# An antibody Fv against a clostridial LytTR-type domain

A tyrosine sits just past the end of a helix, with two acidic residues directly behind it. It marks the middle of the site studied here, on an HTH LytTR-type domain-containing protein from Clostridia. None of the antibodies below was made or assayed, and their structures and binding effects are all predictions.

Target sequence: MCKEKVSDIIYFERTGRKIVMYSRSSEAIAIYGSLAEIYNLLYDEGFEYINKSVVVNFYQVTNIKNNCVKFADGNYIEISRSRRTFIMDKFFDVVK

Starting Fv: VH: QVQLQQSGPELVKPGVSVKISCKASGYTFTFYRTYWVKQRPGQGLEWIGWIQPYNGNTKYNEKFKGKATLTADTSSSTASMQLSSLTSEDSAVYFCARRNLSSLKYWGQGTSVTVSS VL: DIVLTQSPASLAVSLGQRATISCRASESLPLLFLNLLNWYQQKPGQPPKLLIYRASNLASGIPARFSGSGSRTDFTLTINPVEADDVATYYCQQTYSETLTFGSGTKLEIK

Backbone model:
Amino acid sequence: MCKEKVSDIIYFERTGRKIVMYSRSSEAIAIYGSLAEIYNLLYDEGFEYINKSVVVNFYQVTNIKNNCVKFADGNYIEISRSRRTFIMDKFFDVVK
Amino acid sequence: QVQLQQSGPELVKPGVSVKISCKASGYTFTFYRTYWVKQRPGQGLEWIGWIQPYNGNTKYNEKFKGKATLTADTSSSTASMQLSSLTSEDSAVYFCARRNLSSLKYWGQGTSVTVSS
Amino acid sequence: DIVLTQSPASLAVSLGQRATISCRASESLPLLFLNLLNWYQQKPGQPPKLLIYRASNLASGIPARFSGSGSRTDFTLTINPVEADDVATYYCQQTYSETLTFGSGTKLEIK
């Protein structure tokens, strides 16, 4: 098994009681825990909530367009309206 | 480069309050929590709490609730800690720090507080 | 509350030898796939300096003679070979659920 790296994580998504971790180095993995705990662990490594159910690795975002973050595979996730300005500012700070 | 510059040493009488400042530079202050750590002379390290400047959220070690109050001023990129009702037990060096990779990588130089008898 | 127990409290090691410092946590520390245990070096009059993060990762600018290992509740800092510049106090530290706890410290001396 390849060792998981934080830099390979694309995003975490809450689905019911589970968190699904999407990574470019492996298949999606269901994990038990709190999305808030994951955020508290990773917020200073380029991770941020973009809506109430998703924490994204900004280093894996190719662009932000039409109020969505986009990834290299063409997938996209909508940014919550109330966080748009903060997310744009933090994204620019992180990737710059 | 990340820098945390703390205010100078304090010599104070028992029963008063003191405020220690920590000015951040080299990073966007609002995006990162500022941690506070106490070290008594010849003793180990104790975590006091943290503050998240962007929203003012705090978390305190229960031992320091009622003793320490953490604030942040985003316009000056300065975190502050007020210590109230000082006793000799509060004589210590106090550090501010910033977390990176789950660890306290960046530290201020420390502020010595001495409570006179 | 997580308690970190360091041993020994002090250690005297000859130059060029191996020093081993242990840290035991009262609860298992993994979150996600990360062991959230860090090691710091502190010399008198200075702030702590990060050596090892997440149990086994060498911090930037730290010599490769420092290494960390362990998982769950048992963690080790190894200094091999010990040099004169390594005289200091060493602390383990954990981050769990937004809180931080430090070990009691280990003083390293050269004999």

Numbering runs sequentially along each chain rather than following an antibody scheme. Binder residues are marked heavy or light, and unmarked residues belong to the target.

At the start, heavy CDR3 faced the Y43–D44–E45 loop, and heavy CDR1 reached from there to the helix bearing F86 and D93. Light CDR1 covered a hydrophobic patch around V6, F12, M21 and L41. Each round was compared with the baseline, the best design up to that point.

## Light CDR1 and heavy CDR3

Round 1 made one substitution, light L to K at position 31, and computed binding went up. The leucine had packed against L41, and so did the lysine, so the contacts did not explain the gain. Light K31 entered the baseline.

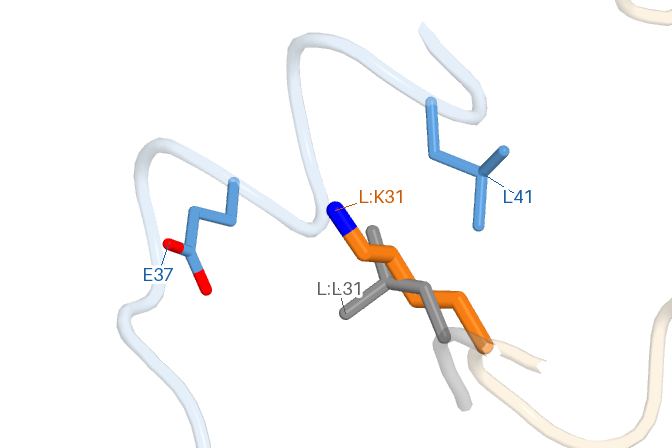
Light L to K at position 31 near target E37 and L41, with the old side chain gray, the new one orange and target residues blue. These views use one predicted model apiece and draw its polar contacts as dashes; the description keeps to bonds found in a majority of the models.

Round 2 combined heavy L to D at position 101, light K to L at 31 and light L to Y at 100. Computed binding fell sharply. Heavy L101 had rested against E45, where the aspartate now put two negative charges close together, a plausible cost. Neither new light residue held a steady contact, and light L32 shifted from L41 and L42 to I31. The baseline stayed.

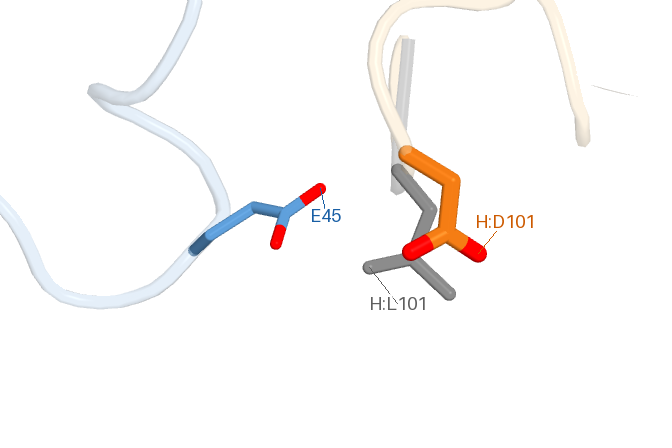
Heavy L to D at position 101 beside target E45.

Round 3 changed heavy R to L at position 99, heavy N to T at 100, light K to R at 31 and light R to T at 54. The variant was far less likely to bind, by the model, which could not place it with confidence. Heavy R99 had hydrogen-bonded to the backbone of N40 and L41 and formed a salt bridge with D44, while light R54 had paired with E45. Their replacements carried no charge to complement the acidic loop, which may explain the rejection.

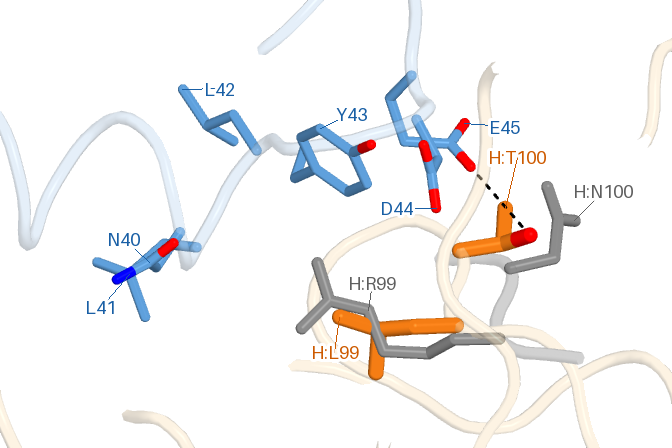
Heavy R to L at position 99 and N to T at 100, with target N40 through E45.

Round 4 tried heavy Y to M at position 32, heavy S to R at 102, light L to H at 32 and light L to W at 34. The set was predicted to impair binding severely and was dropped. Heavy M32 still touched D44, heavy R102 reached L41 through E45 more closely than the serine had, and light W34 spread from V6 onto E4 and I9. Light H32, however, lost the leucine's packing on F12, L41 and L42. The added contacts apparently could not compensate for disturbing that hydrophobic patch.

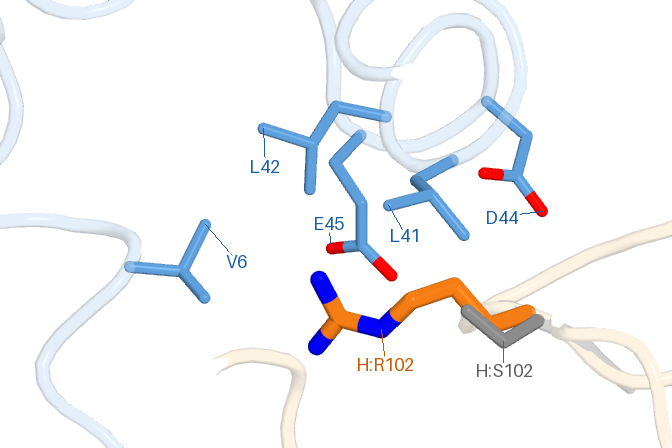
Heavy S to R at position 102 among target V6, L41, L42, D44 and E45.

In round 5 the substitutions were heavy N to H at position 100 and light L to Y at 32, L to V at 34 and R to L at 54. Computed binding dropped steeply, with no reliable pose, and the baseline held. The original leucines had covered F12, L41, L42 and V6, and heavy N100 had made a backbone hydrogen bond with D44. A poorer hydrophobic fit or the loss of light R54's salt bridge to E45 could have been responsible.

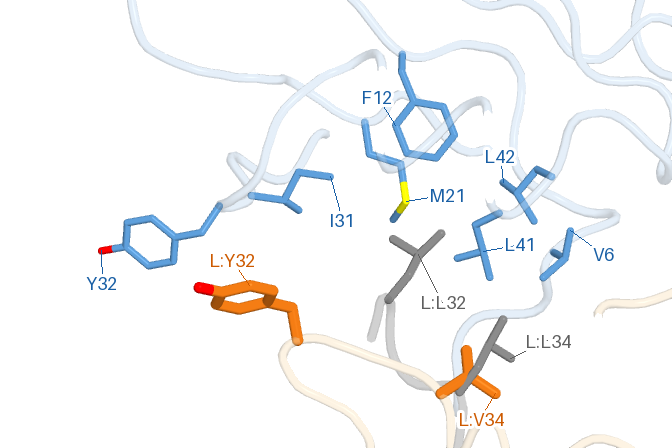
Light L to Y at position 32 and L to V at 34, laid onto the earlier pose near target V6, F12, L41 and L42.

## The heavy loops, from the central tyrosine to the C-terminal helix

Round 6 altered the heavy chain: F to N at position 31, Y to F at 35, R to L at 99 and S to E at 102. These were predicted to destabilize the complex greatly and were discarded. No convincing pose emerged. Heavy F31 had lain across F86, D89, K90 and D93, a broad surface that a small amide would cover poorly. The charge at heavy 99 was also gone again, and an acid replaced a serine that had grazed D44 and E45.

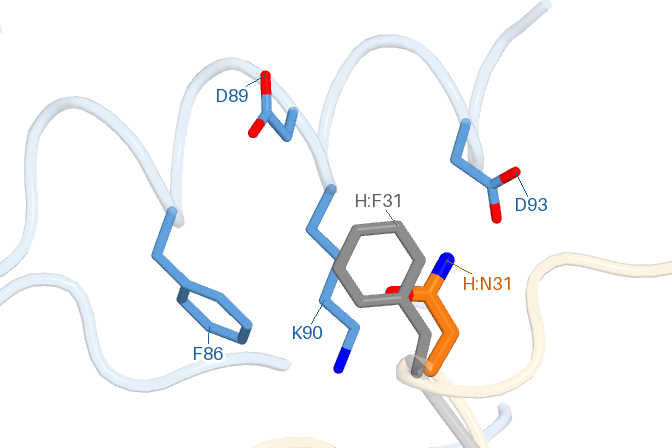
Heavy F to N at position 31, laid onto the earlier pose against target F86, D89, K90 and D93.

Round 7 brought heavy R to H at position 99, light F to K at 33 and light L to S at 36. The model rated binding much less likely and found no dependable pose, so the baseline remained. Histidine, shorter and mostly neutral, probably could not reproduce the arginine's bonds. The light substitutions also put polar groups where F33 had packed on E4, K5, V6 and M21, and L36 on L41.

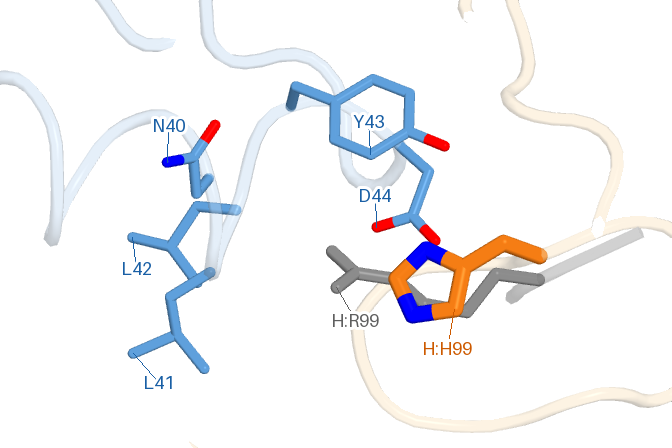
Heavy R to H at position 99, laid onto the earlier pose beside target N40, L41, Y43 and D44.

Round 8 paired heavy F to L at position 31 and R to G at 33 with light E to D at 98. Computed binding went far down, the placement became uncertain, and none was kept. Heavy R33 had packed on Y43 and, like light E98, hydrogen-bonded to N40. Every replacement was smaller, so lost coverage of Y43 and the F86 helix was a reasonable suspect.

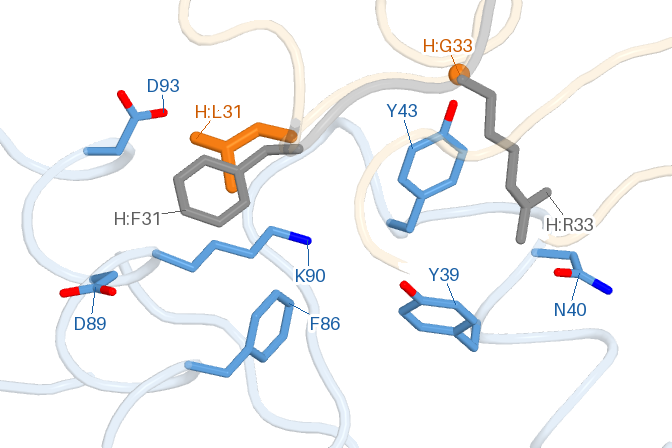
Heavy F to L at position 31 and R to G at 33, laid onto the earlier pose near target N40, Y43, F86 and D93.

Round 9 took heavy F to E at position 31, Y to L at 54, N to D at 100 and L to F at 101. A large loss of binding was predicted, without a trustworthy pose, and the variant was set aside. Both rings that had packed on F86 were gone. The new acids also occupied positions facing D89, D93 and D44, where repulsion seemed likely.

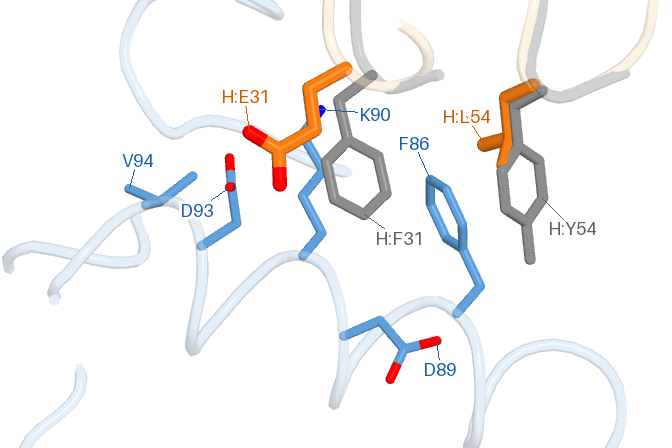
Heavy F to E at position 31 and Y to L at 54, laid onto the earlier pose by target F86, D89, K90 and D93.

Round 10 substituted heavy T to R at position 30, R to F at 33 and L to R at 101. Together they were predicted to stabilize the complex, and they joined the baseline. Heavy R30 formed a salt bridge with D89, where threonine had made no steady contact. Heavy F33 gave up the hydrogen bond to N40 but kept the packing and backbone bond with Y43. Heavy R101 still lay against E45 and added a backbone bond with D44. Better charge matching may have helped, though no substitution was isolated.

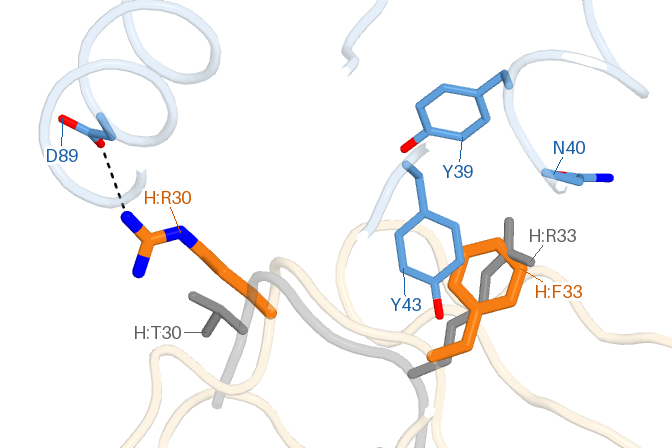
Heavy R to F at position 33 and T to R at 30, with target Y39, N40, Y43 and D89.

Round 11 introduced heavy Y to H at position 54, R to K at 99 and N to S at 100, plus light Y to R at 96. Computed binding rose, and all were carried forward. Heavy H54 stayed on F86, and heavy K99 preserved the arginine's hydrogen bonds and D44 salt bridge, suggesting that either long cation suited this spot. Heavy S100 only brushed D44, and light R96 made no steady contact. The gain may have arisen nearby, as heavy F33 extended onto Y39 and N40 and light K31 left L41 to pair with E37.

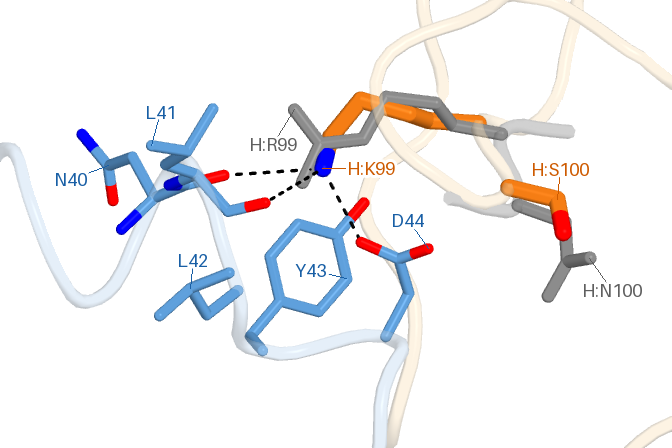
Heavy R to K at position 99 and N to S at 100, with target N40 through D44.

## The central helix and its flanks

Round 12 consisted of heavy Y to W at position 35, light K to E at 31 and light R to A at 54. It was predicted to impair binding heavily and was not adopted. Heavy W35 packed on N40 and hydrogen-bonded to Y43, which the tyrosine had only grazed, and heavy R101 paired with E45. But the light chain's salt bridges to E37 and E45 vanished, light L32 left F12 and L41, and heavy F33 lost its backbone bond. Those losses seemed to outweigh the gains.

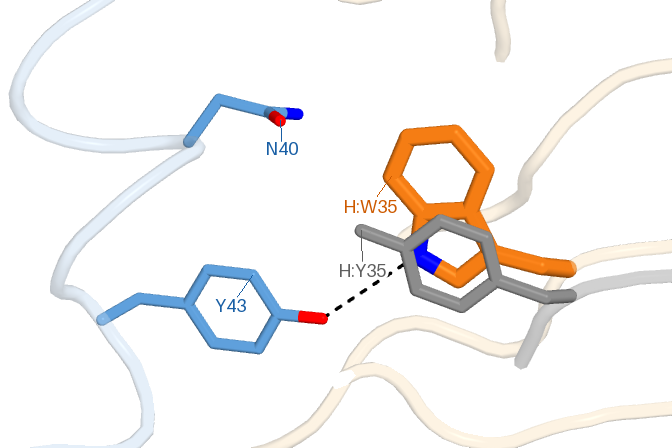
Heavy Y to W at position 35 beside target N40 and Y43.

Round 13 applied heavy Q to E at position 52, heavy R to L at 101 and light K to L at 31. Computed binding was essentially unchanged, so the baseline stood. Heavy E52 kept the hydrogen bond to Y39, and heavy L101 kept the arginine's contacts, implying that a cation was optional there. Light L31 returned to L41 while light R96 took over the E37 salt bridge, perhaps offsetting the loss of the lysine.

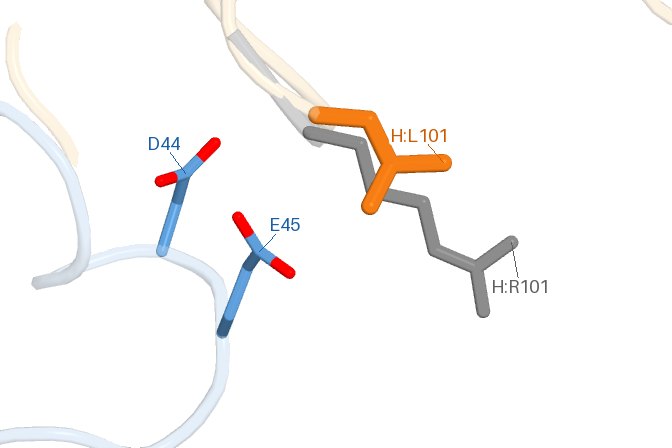
Heavy R to L at position 101 next to target D44 and E45.

Round 14 changed heavy F to E at position 33, heavy S to H at 102 and light F to P at 33. Binding became far less likely, by the model, with no credible pose, and the variant was rejected. Heavy F33 had covered Y39, N40 and Y43, and light F33 had spanned E4, K5, V6, I9 and M21. Neither glutamate nor proline was likely to replace such broad packing.

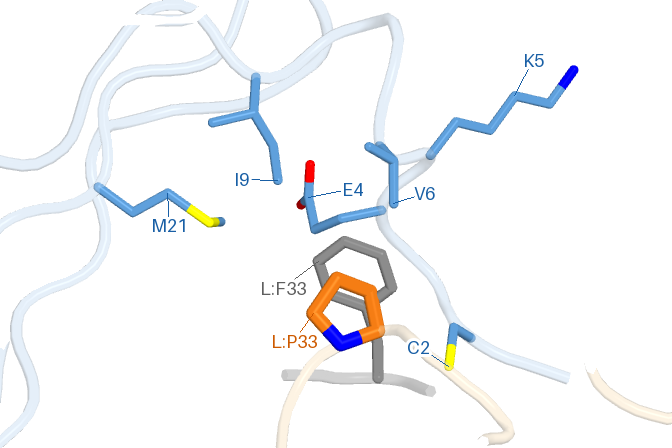
Light F to P at position 33, laid near target E4, K5, V6, I9 and M21.

Round 15 tried heavy T to Q at position 28, heavy F to N at 33 and light F to I at 33. Computed binding declined steeply, leaving the baseline in place. Heavy Q28 touched D93 without the threonine's hydrogen bond. Heavy N33 held Y43 but no longer covered Y39 or N40, and light I33 reached C2 while losing I9 and M21. New hydrogen bonds to N40 from heavy Q52 and light E98 apparently did not make up the difference.

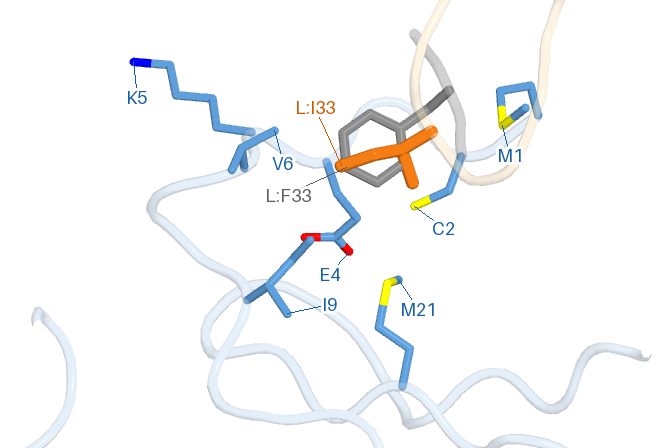
Light F to I at position 33 with target C2, E4, K5, V6, I9 and M21.

## The whole interface

The best design came from round 11 and carried the substitutions of rounds 1, 10 and 11. Its interface was modelled with confidence, and its predicted binding was far above that of the start.

Final Fv: VH: QVQLQQSGPELVKPGVSVKISCKASGYTFRFYFTYWVKQRPGQGLEWIGWIQPHNGNTKYNEKFKGKATLTADTSSSTASMQLSSLTSEDSAVYFCARKSRSSLKYWGQGTSVTVSS VL: DIVLTQSPASLAVSLGQRATISCRASESLPKLFLNLLNWYQQKPGQPPKLLIYRASNLASGIPARFSGSGSRTDFTLTINPVEADDVATYYCQQTRSETLTFGSGTKLEIK

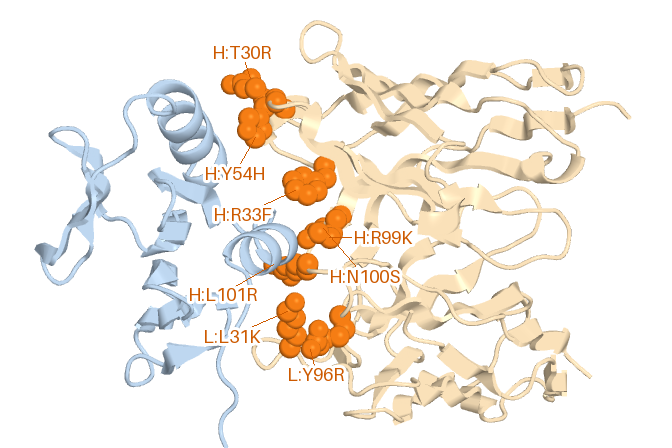
The final complex, with the target pale blue, the binder pale orange and side chains that differ from the start shown as orange spheres.

Because most substitutions came in groups, the preferences at single positions remain inferences. At the centre, the predictions favored lysine or arginine at heavy 99, bonding to the N40 and L41 backbone and pairing with D44. They also favored a large side chain at heavy 33 against Y43, with phenylalanine in the best design. On the flanks they favored heavy F31 on the F86 helix, supported by a ring at heavy 54 and by heavy T28, and light L32 and F33 on the hydrophobic patch.

Around these, the modelled interface favored cations facing the target's acids: heavy R30 at D89, light R54 at E45, and light K31 or R96 at E37. Heavy 101 accepted leucine or arginine. The predictions argued against placing acids in heavy CDR3 near D44 and E45, removing the charge at heavy 99, or trading the hydrophobic anchors for smaller or polar residues, even when new contacts appeared elsewhere.